# Nanobody mutations against a Campylobacter nucleotidyltransferase domain-containing protein

Target sequence: MATKNEILTLLKTIKQDYQNFGLSKIGLIGSYAKGTYKENSDIDIIFDVTDELDELSKSDDKCALAYLDMMCDIKNRVELKFNKSVDVVDTGGLQPLRVRELFVKDAIYA

Starting nanobody (both chains numbered sequentially): QVQLQESGGGLVQPGGSLRLSCAASGFTVDDNSMGWFRQAPGKEREFVAASAAGGRFTNYADSVKGRFTISTDNAKNTVYLQMNSLNSGDTAVYYCAAVNRPGFAGPGAEQYAYWGQGTQVTVSS

Predicted complex (target, then binder):
């Protein structure tokens, strides 16, 4: 069974792989962050990006594709390592700000 | 099939400069992540530099920051490593590496799928 710490260790490696591209935060929410997970629990991952990458992913086609590929890579690497279903959310796009704050309030970041 | 071919290695004096090239075939440099690694005798392969998103984002090992520059020429499908202020610690076989993850610029060699044969750089006293 995947543990919170094992997942966070992989997320730290993924952060190192993409931080120069603009991955500024990556972490857990949901049952894994709260410690209430069970064997059939999904892994819920959140991330945020720098303002530069956020702007480039909307205005430059190659950066947009690279951003989407990064999201896919995060999902695939965690799914393959832990053999569990994974959801990945960019929290920088959540509106209004109060919803974003509630969504991430219990997050544990790598 | 994907092939990477390094060139430009050689013998150079301390403080000198050298530019390595890596010509790619079978995939597009501008659409992929490109990296440079090096290996000195008796040591593990060491990350040097990486280029992501067509050169828009780069990553450098601390030991080479300010001295080495990775760049790309998309028309020639080639990635370069400009090495300045060389010292004896830079003596190694230099390898070009690639992975089809265009935003990736990580230092982990295990994440790179394609590798060249290497080119020797020797900094002699």
């Amino acid at each position: 069974m995947a543990t919170k710490n094992e997942i966070l260790t992989l997320l730290k490696t993924i952060k190192q792989d993409y931080q120069n591209f603009g991955l500024s935060k990556i972490g857990l929410i949901g049952s894994y962050a709260k410690g209430t997970y069970k064997e059939n629990s999904d892994i819920d991952i959140i991330f945020d990006v720098t303002d530069e990458l956020d702007e480039l992913s909307k205005s430059d086609d190659k950066c947009a594709l690279a951003y989407l590929d990064m999201m896919c890579d995060i999902k695939n690497r965690v799914e393959l390592k832990f053999n569990k279903s994974v959801d990945v959310v960019d929290t920088g796009g959540l509106q209004p700000l109060r919803v974003r704050e509630l969504f991430v309030k219990d997050a544990i970041y790598a | 099939q994907v092939q990477l071919q390094e060139s430009g290695g050689g013998l150079v004096q301390p403080g000198g400069s050298l530019r390595l090239s890596c010509a790619a075939s079978g995939f597009t440099v501008d659409d992929n992540s490109m990296g440079w690694f090096r290996q000195a005798p008796g040591k593990e392969r060491e990350f040097v530099a990486a280029s992501a998103a067509g050169g828009r984002f780069t990553n450098y090992a601390d030991s080479v920051k300010g001295r080495f520059t990775i760049s790309t020429d998309n028309a020639k499908n080639t990635v370069y490593l400009q090495m300045n202020s060389l010292n004896s610690g830079d003596t190694a076989v230099y390898y070009c590496a690639a992975v089809n993850r265009p935003g990736f610029a990580g230092p982990g060699a295990e994440q790179y799928a394609y590798w060249g044969q290497g080119t020797q750089v020797t900094v002699s006293s």

All structures and changes in binding came from computational predictions of the interface, not from measurements.

## CDR3 and CDR1

The first candidate, P102N, replaced a CDR3 proline that rested against target Ala66 and Asp69. After this mutation, the binder showed a large predicted loss in affinity relative to the starting design. No reliable pose emerged, so its contacts were unknown. Proline restricts the backbone and may have held the loop in shape.

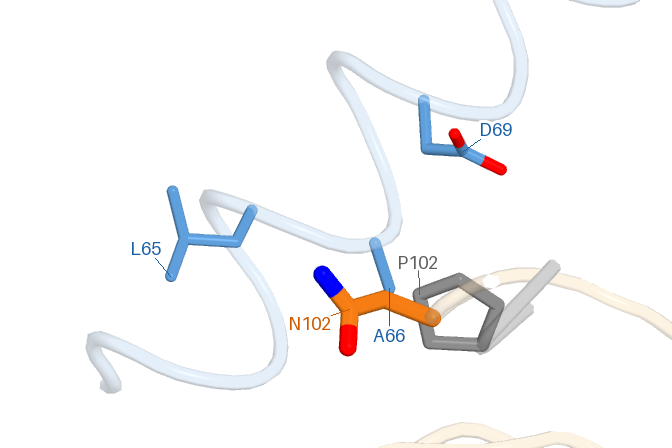
P102N laid onto the earlier pose near target Leu65, Ala66 and Asp69, with the old side chain gray, the new one orange and target residues blue. The close-ups each come from a single predicted structure, whose polar contacts are dashed; the text goes by what most predictions agree on, which may be fewer bonds.

The next candidate combined P102Y, at the same proline, with D31E, at a CDR1 aspartate salt-bridged to target Lys62. The variant was predicted to bind far less strongly than the incumbent, still the starting design. Tyr102 lay against target Lys62 and Ala66, Glu31 held no stable contact, and binder Gly106 lost its backbone hydrogen bond to target Asp17. Either mutation could have been responsible.

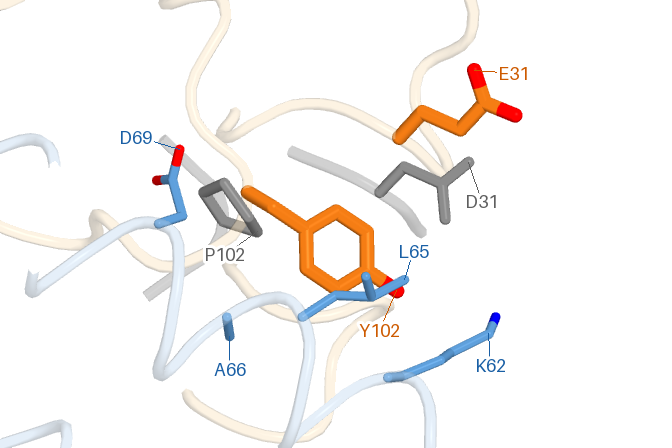
P102Y and D31E with target Lys62, Leu65, Ala66 and Asp69.

A113D altered a CDR3 alanine with no persistent target contact. It was predicted to benefit binding and became part of the incumbent. Asp113 also stayed clear of the target, so the contacts did not explain the gain.

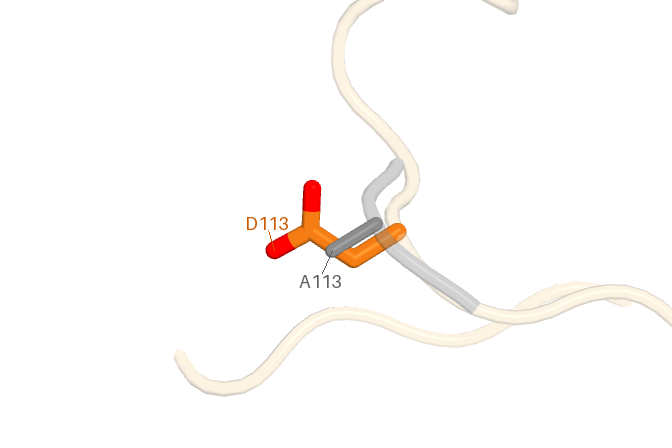
A113D, with no target residue close enough to be drawn.

## Around target Phe21 and Asp17

F57L changed a CDR2 phenylalanine that lay against target Asn20, Phe21 and Leu56. Relative to the incumbent, it bound far worse in the prediction. Leu57 met target Tyr18 and Phe21 in a shifted pose, and binder Phe104 lost Tyr18. The broad aromatic ring probably filled this site better than a smaller side chain could.

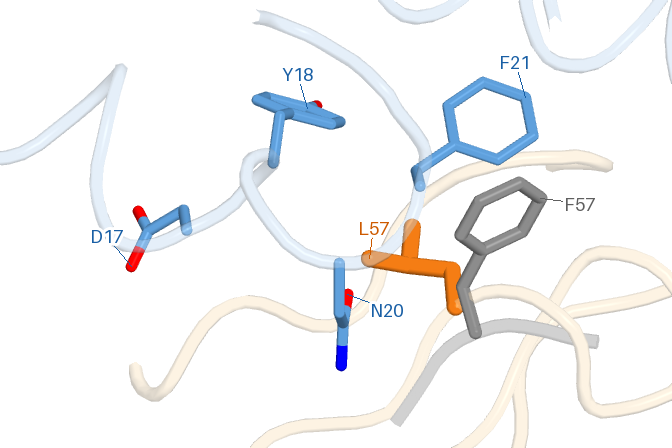
F57L near target Asp17, Tyr18, Asn20 and Phe21, with the old binder laid onto the new pose.

D31E was then paired with G103S. Binder Asp31 formed a salt bridge with target Lys62, while Gly103 grazed target Asp17, Tyr18, Phe21 and Ala66. After these mutations, computed affinity fell far below the incumbent's. Ser103 contacted target Phe21 and Ala66 and hydrogen-bonded to Asp69 and the Met70 backbone. However, Glu31 only brushed Lys62, and binder Ala105 lost its backbone bond to Asp17. The new hydrogen bonds apparently did not offset these losses.

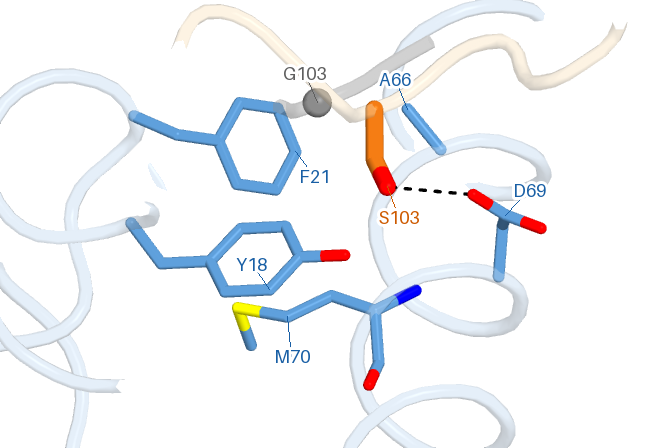
G103S with target Tyr18, Phe21, Ala66, Asp69 and Met70.

G106D replaced the glycine whose backbone hydrogen-bonded to that of target Asp17. The model indicated that this variant bound much less strongly than the incumbent. The bond disappeared, and Asp106 sat near the like charge of Asp17. Repulsion may have contributed, as may the loss of a backbone shape that glycine adopts easily.

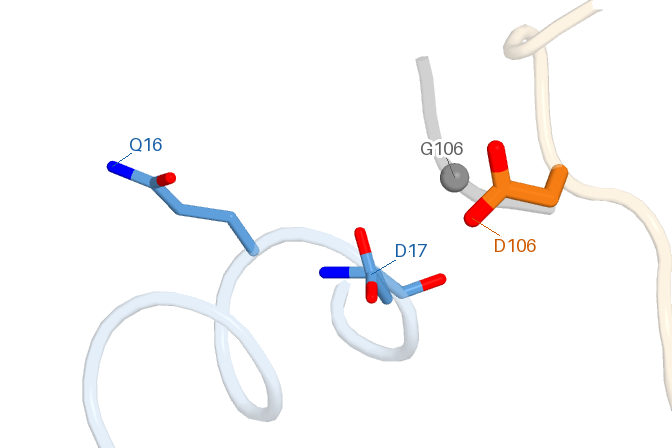
G106D beside target Gln16 and Asp17.

A53L enlarged a CDR2 alanine that touched target Phe21. It was likely beneficial for binding, according to the model, and was carried forward alongside A113D. Leu53 reached target Cys63 and Ala66, although binder Phe57 lost Leu56 and Asp30 lost its packing against Lys62. Leucine plausibly covered more of the small nonpolar patch on this helix.

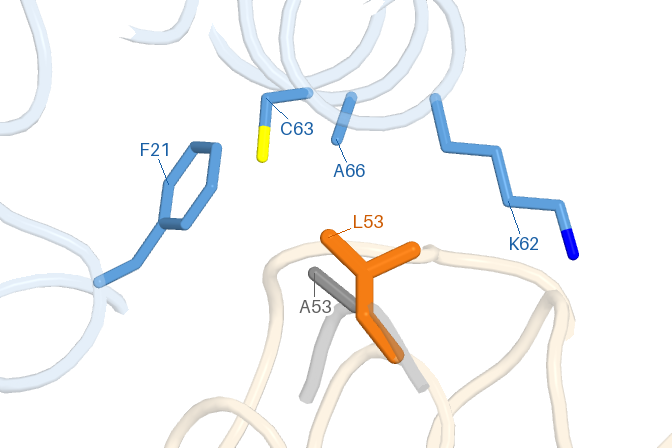
A53L with target Phe21, Lys62, Cys63 and Ala66.

## The charged edges

Q111G removed a CDR3 side chain that only skimmed target Arg77. Relative to the incumbent, the candidate was expected to bind about the same, and it was not adopted. Gly111 made no lasting contact, while binder Arg101 moved away from Arg77 and gained a salt bridge to target Asp69. The glutamine appeared dispensable.

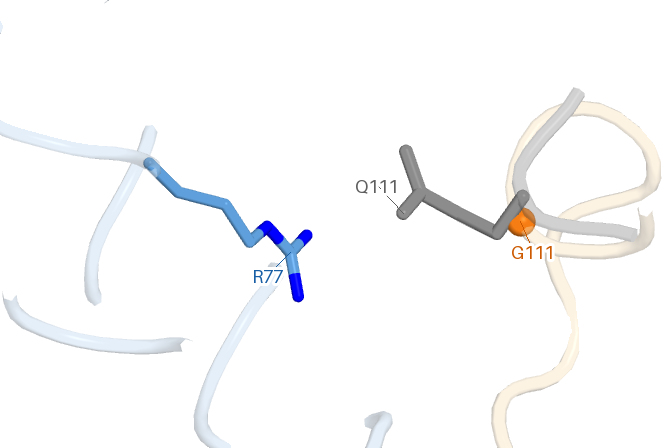
Q111G near target Arg77.

R56N and G106K were tested together. Binder Arg56 paired with target Asp60, and Gly106 now lay in marginal contact with target Gln16 and Asp17. After both mutations, predicted affinity dropped sharply from the incumbent's. The complex could not be placed with confidence. Removing the salt bridge, replacing the glycine or both could have caused the drop.

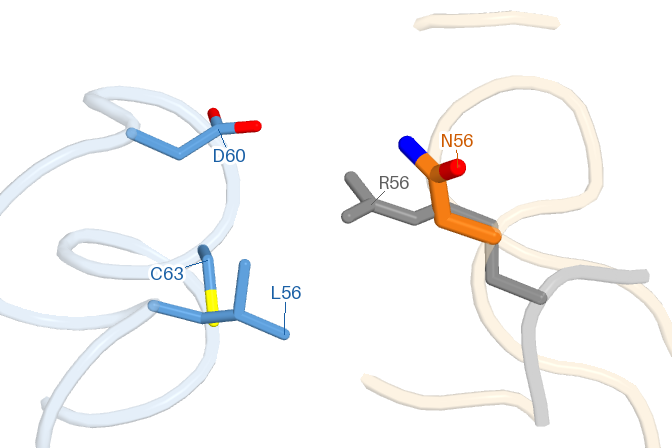
R56N with target Leu56, Asp60 and Cys63.

D30E and T58H changed an aspartate salt-bridged to target Lys62 and a threonine whose backbone hydrogen-bonded to target Asn20. This variant seemed, in the model, to bind about as strongly as the incumbent, which stayed in place. Both interactions survived, presumably because glutamate kept the charge and the backbone bond needed no particular side chain.

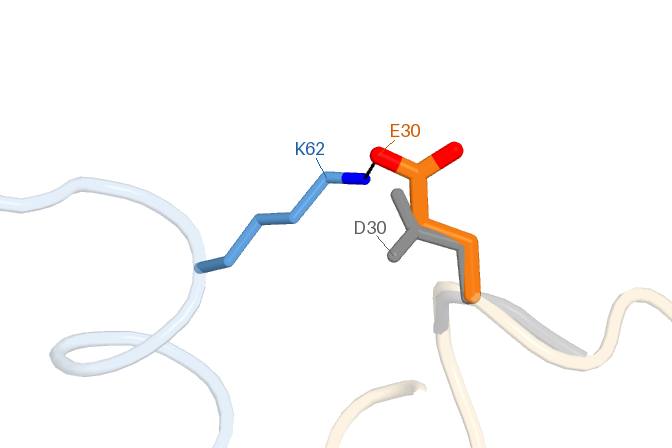
D30E beside target Lys62.

The following candidate carried F57S and R101Y. Binder Phe57 contacted target Asn20, Phe21 and Cys63, while Arg101 formed a salt bridge with target Asp73 near the like-charged Arg77. The pair was predicted to be highly detrimental relative to the incumbent. Ser57 scarcely reached Asn20 and Phe21, and Tyr101 lay against Asp69 and Asp73 without a charge to offer. Both nonpolar contact and charge pairing were lost, and their costs could not be separated.

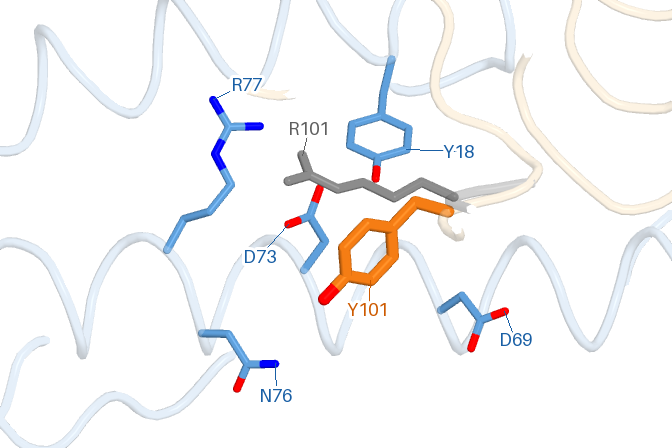
R101Y with target Tyr18, Asp69, Asp73, Asn76 and Arg77.

## The CDR3 tip and neighboring CDR2

A105L was combined with Q111G. Binder Ala105 made a backbone hydrogen bond to target Asp17, and Gln111 lightly touched target Arg77. Relative to the incumbent, the candidate was computed to bind better, and both mutations were retained. Leu105 kept the bond and added contact with target Asn20 and Phe21, while binder Phe57 and Thr58 let go of Asn20. Gly111 stayed off the target, and Arg101 again gained Asp69. Because Q111G alone had been neutral, the added leucine surface probably drove the gain.

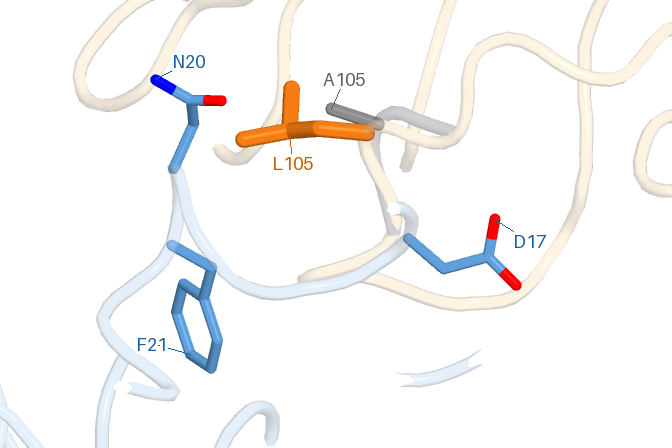
A105L with target Asp17, Asn20 and Phe21.

D31E and G106R altered the residues that supplied a salt bridge to target Lys62 and a backbone bond to target Asp17, respectively. After these mutations, the binder showed a steep predicted loss in affinity against the new incumbent. Glu31 touched Lys62 without pairing with it. Arg106 formed salt bridges with target Asp17 and Asp73 but approached Arg77, while binder Phe104 lost Asp17 and Tyr18 and Leu105 lost its backbone bond. Although D31E confounded the result, the pattern suggested that position 106 needed glycine more than either charge.

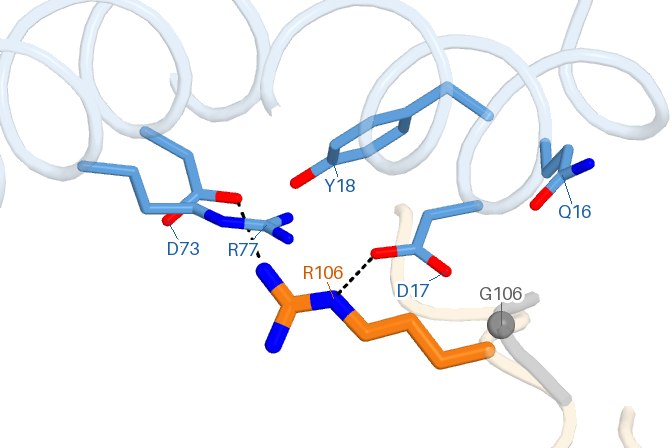
G106R with target Gln16, Asp17, Tyr18, Asp73 and Arg77.

L53W and P102H replaced the leucine against target Cys63 and Ala66 and the proline against target Ala66 and Asp69. The variant appeared to bind less strongly than the incumbent in the prediction. Trp53 lay against target Asp60, Lys62 and Cys63, and binder Arg56 traded Asp60 for target Glu52. His102 kept the proline's partners and added a backbone hydrogen bond to Asp69. Tryptophan's bulk or the missing proline may have outweighed that bond.

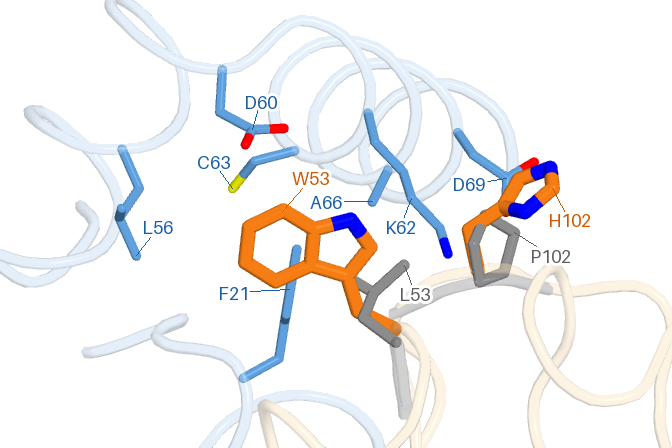
L53W and P102H with target Phe21, Leu56, Asp60, Lys62, Cys63, Ala66 and Asp69.

G103R placed a long side chain where glycine had made only glancing contact with target Asp17, Tyr18, Phe21 and Ala66. It was modelled as strongly detrimental relative to the incumbent. Arg103 paired with target Asp69, but binder Arg101 lost its salt bridges to both Asp69 and Asp73. As with serine, a side chain here seemed to disturb the loop's fit.

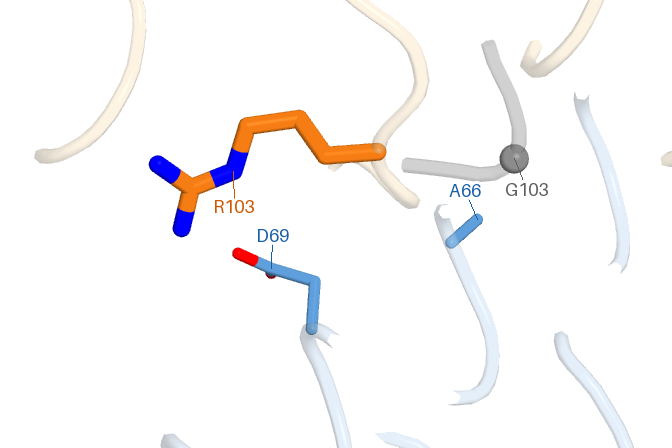
G103R near target Ala66 and Asp69, with the old binder laid onto the new pose.

L105R replaced the leucine that covered target Asn20 and Phe21 and bonded through its backbone to Asp17. Relative to the incumbent, it was predicted to bind far worse. In a rearranged pose, Arg105 gave up those contacts for a salt bridge to target Asp69, and binder Arg101 lost Asp73. A charged group probably suited the Phe21 surface less well than alanine or leucine.

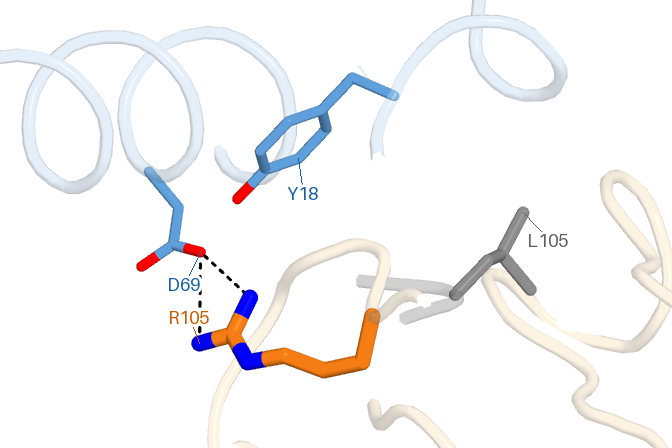
L105R near target Tyr18 and Asp69, with the old binder laid onto the new pose.

## What the target wanted

The best design carried A53L, A105L, Q111G and A113D. It was predicted to bind far better than the starting nanobody, through a confidently modelled interface.

Final sequence: QVQLQESGGGLVQPGGSLRLSCAASGFTVDDNSMGWFRQAPGKEREFVAASALGGRFTNYADSVKGRFTISTDNAKNTVYLQMNSLNSGDTAVYYCAAVNRPGFLGPGAEGYDYWGQGTQVTVSS

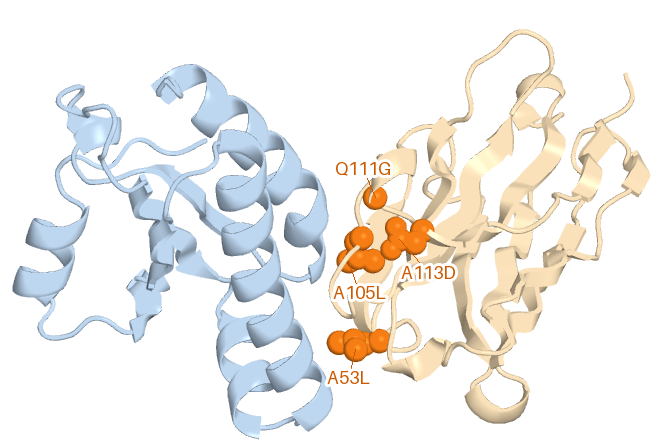
The final complex, with the target pale blue, the binder pale orange and side chains that differ from the start as orange spheres.

The predictions favored a nonpolar center: binder Leu53 against target Cys63 and Ala66, aromatic Phe57 against Phe21 and Leu56, and Leu105 against Asn20 and Phe21. Binder Phe104, never mutated, covered target Asp17 and Tyr18. In CDR3, they favored proline at 102 and glycine at 103 and 106, with the backbones of 105 and 106 bonded to target Asp17. Aspartate at 113 helped for reasons the contacts did not reveal.

Around that center, the preferred designs kept complementary charges: acidic binder residues at 30 and 31 for target Lys62, Arg56 for Asp60, and Arg101 for Asp69 and Asp73. Glutamate was tolerated at 30, but at 31 it appeared only in poorly performing combinations. The predictions argued against shrinking Phe57, replacing the proline or those two glycines, and adding charges at the CDR3 tip, where new salt bridges came at the expense of existing contacts.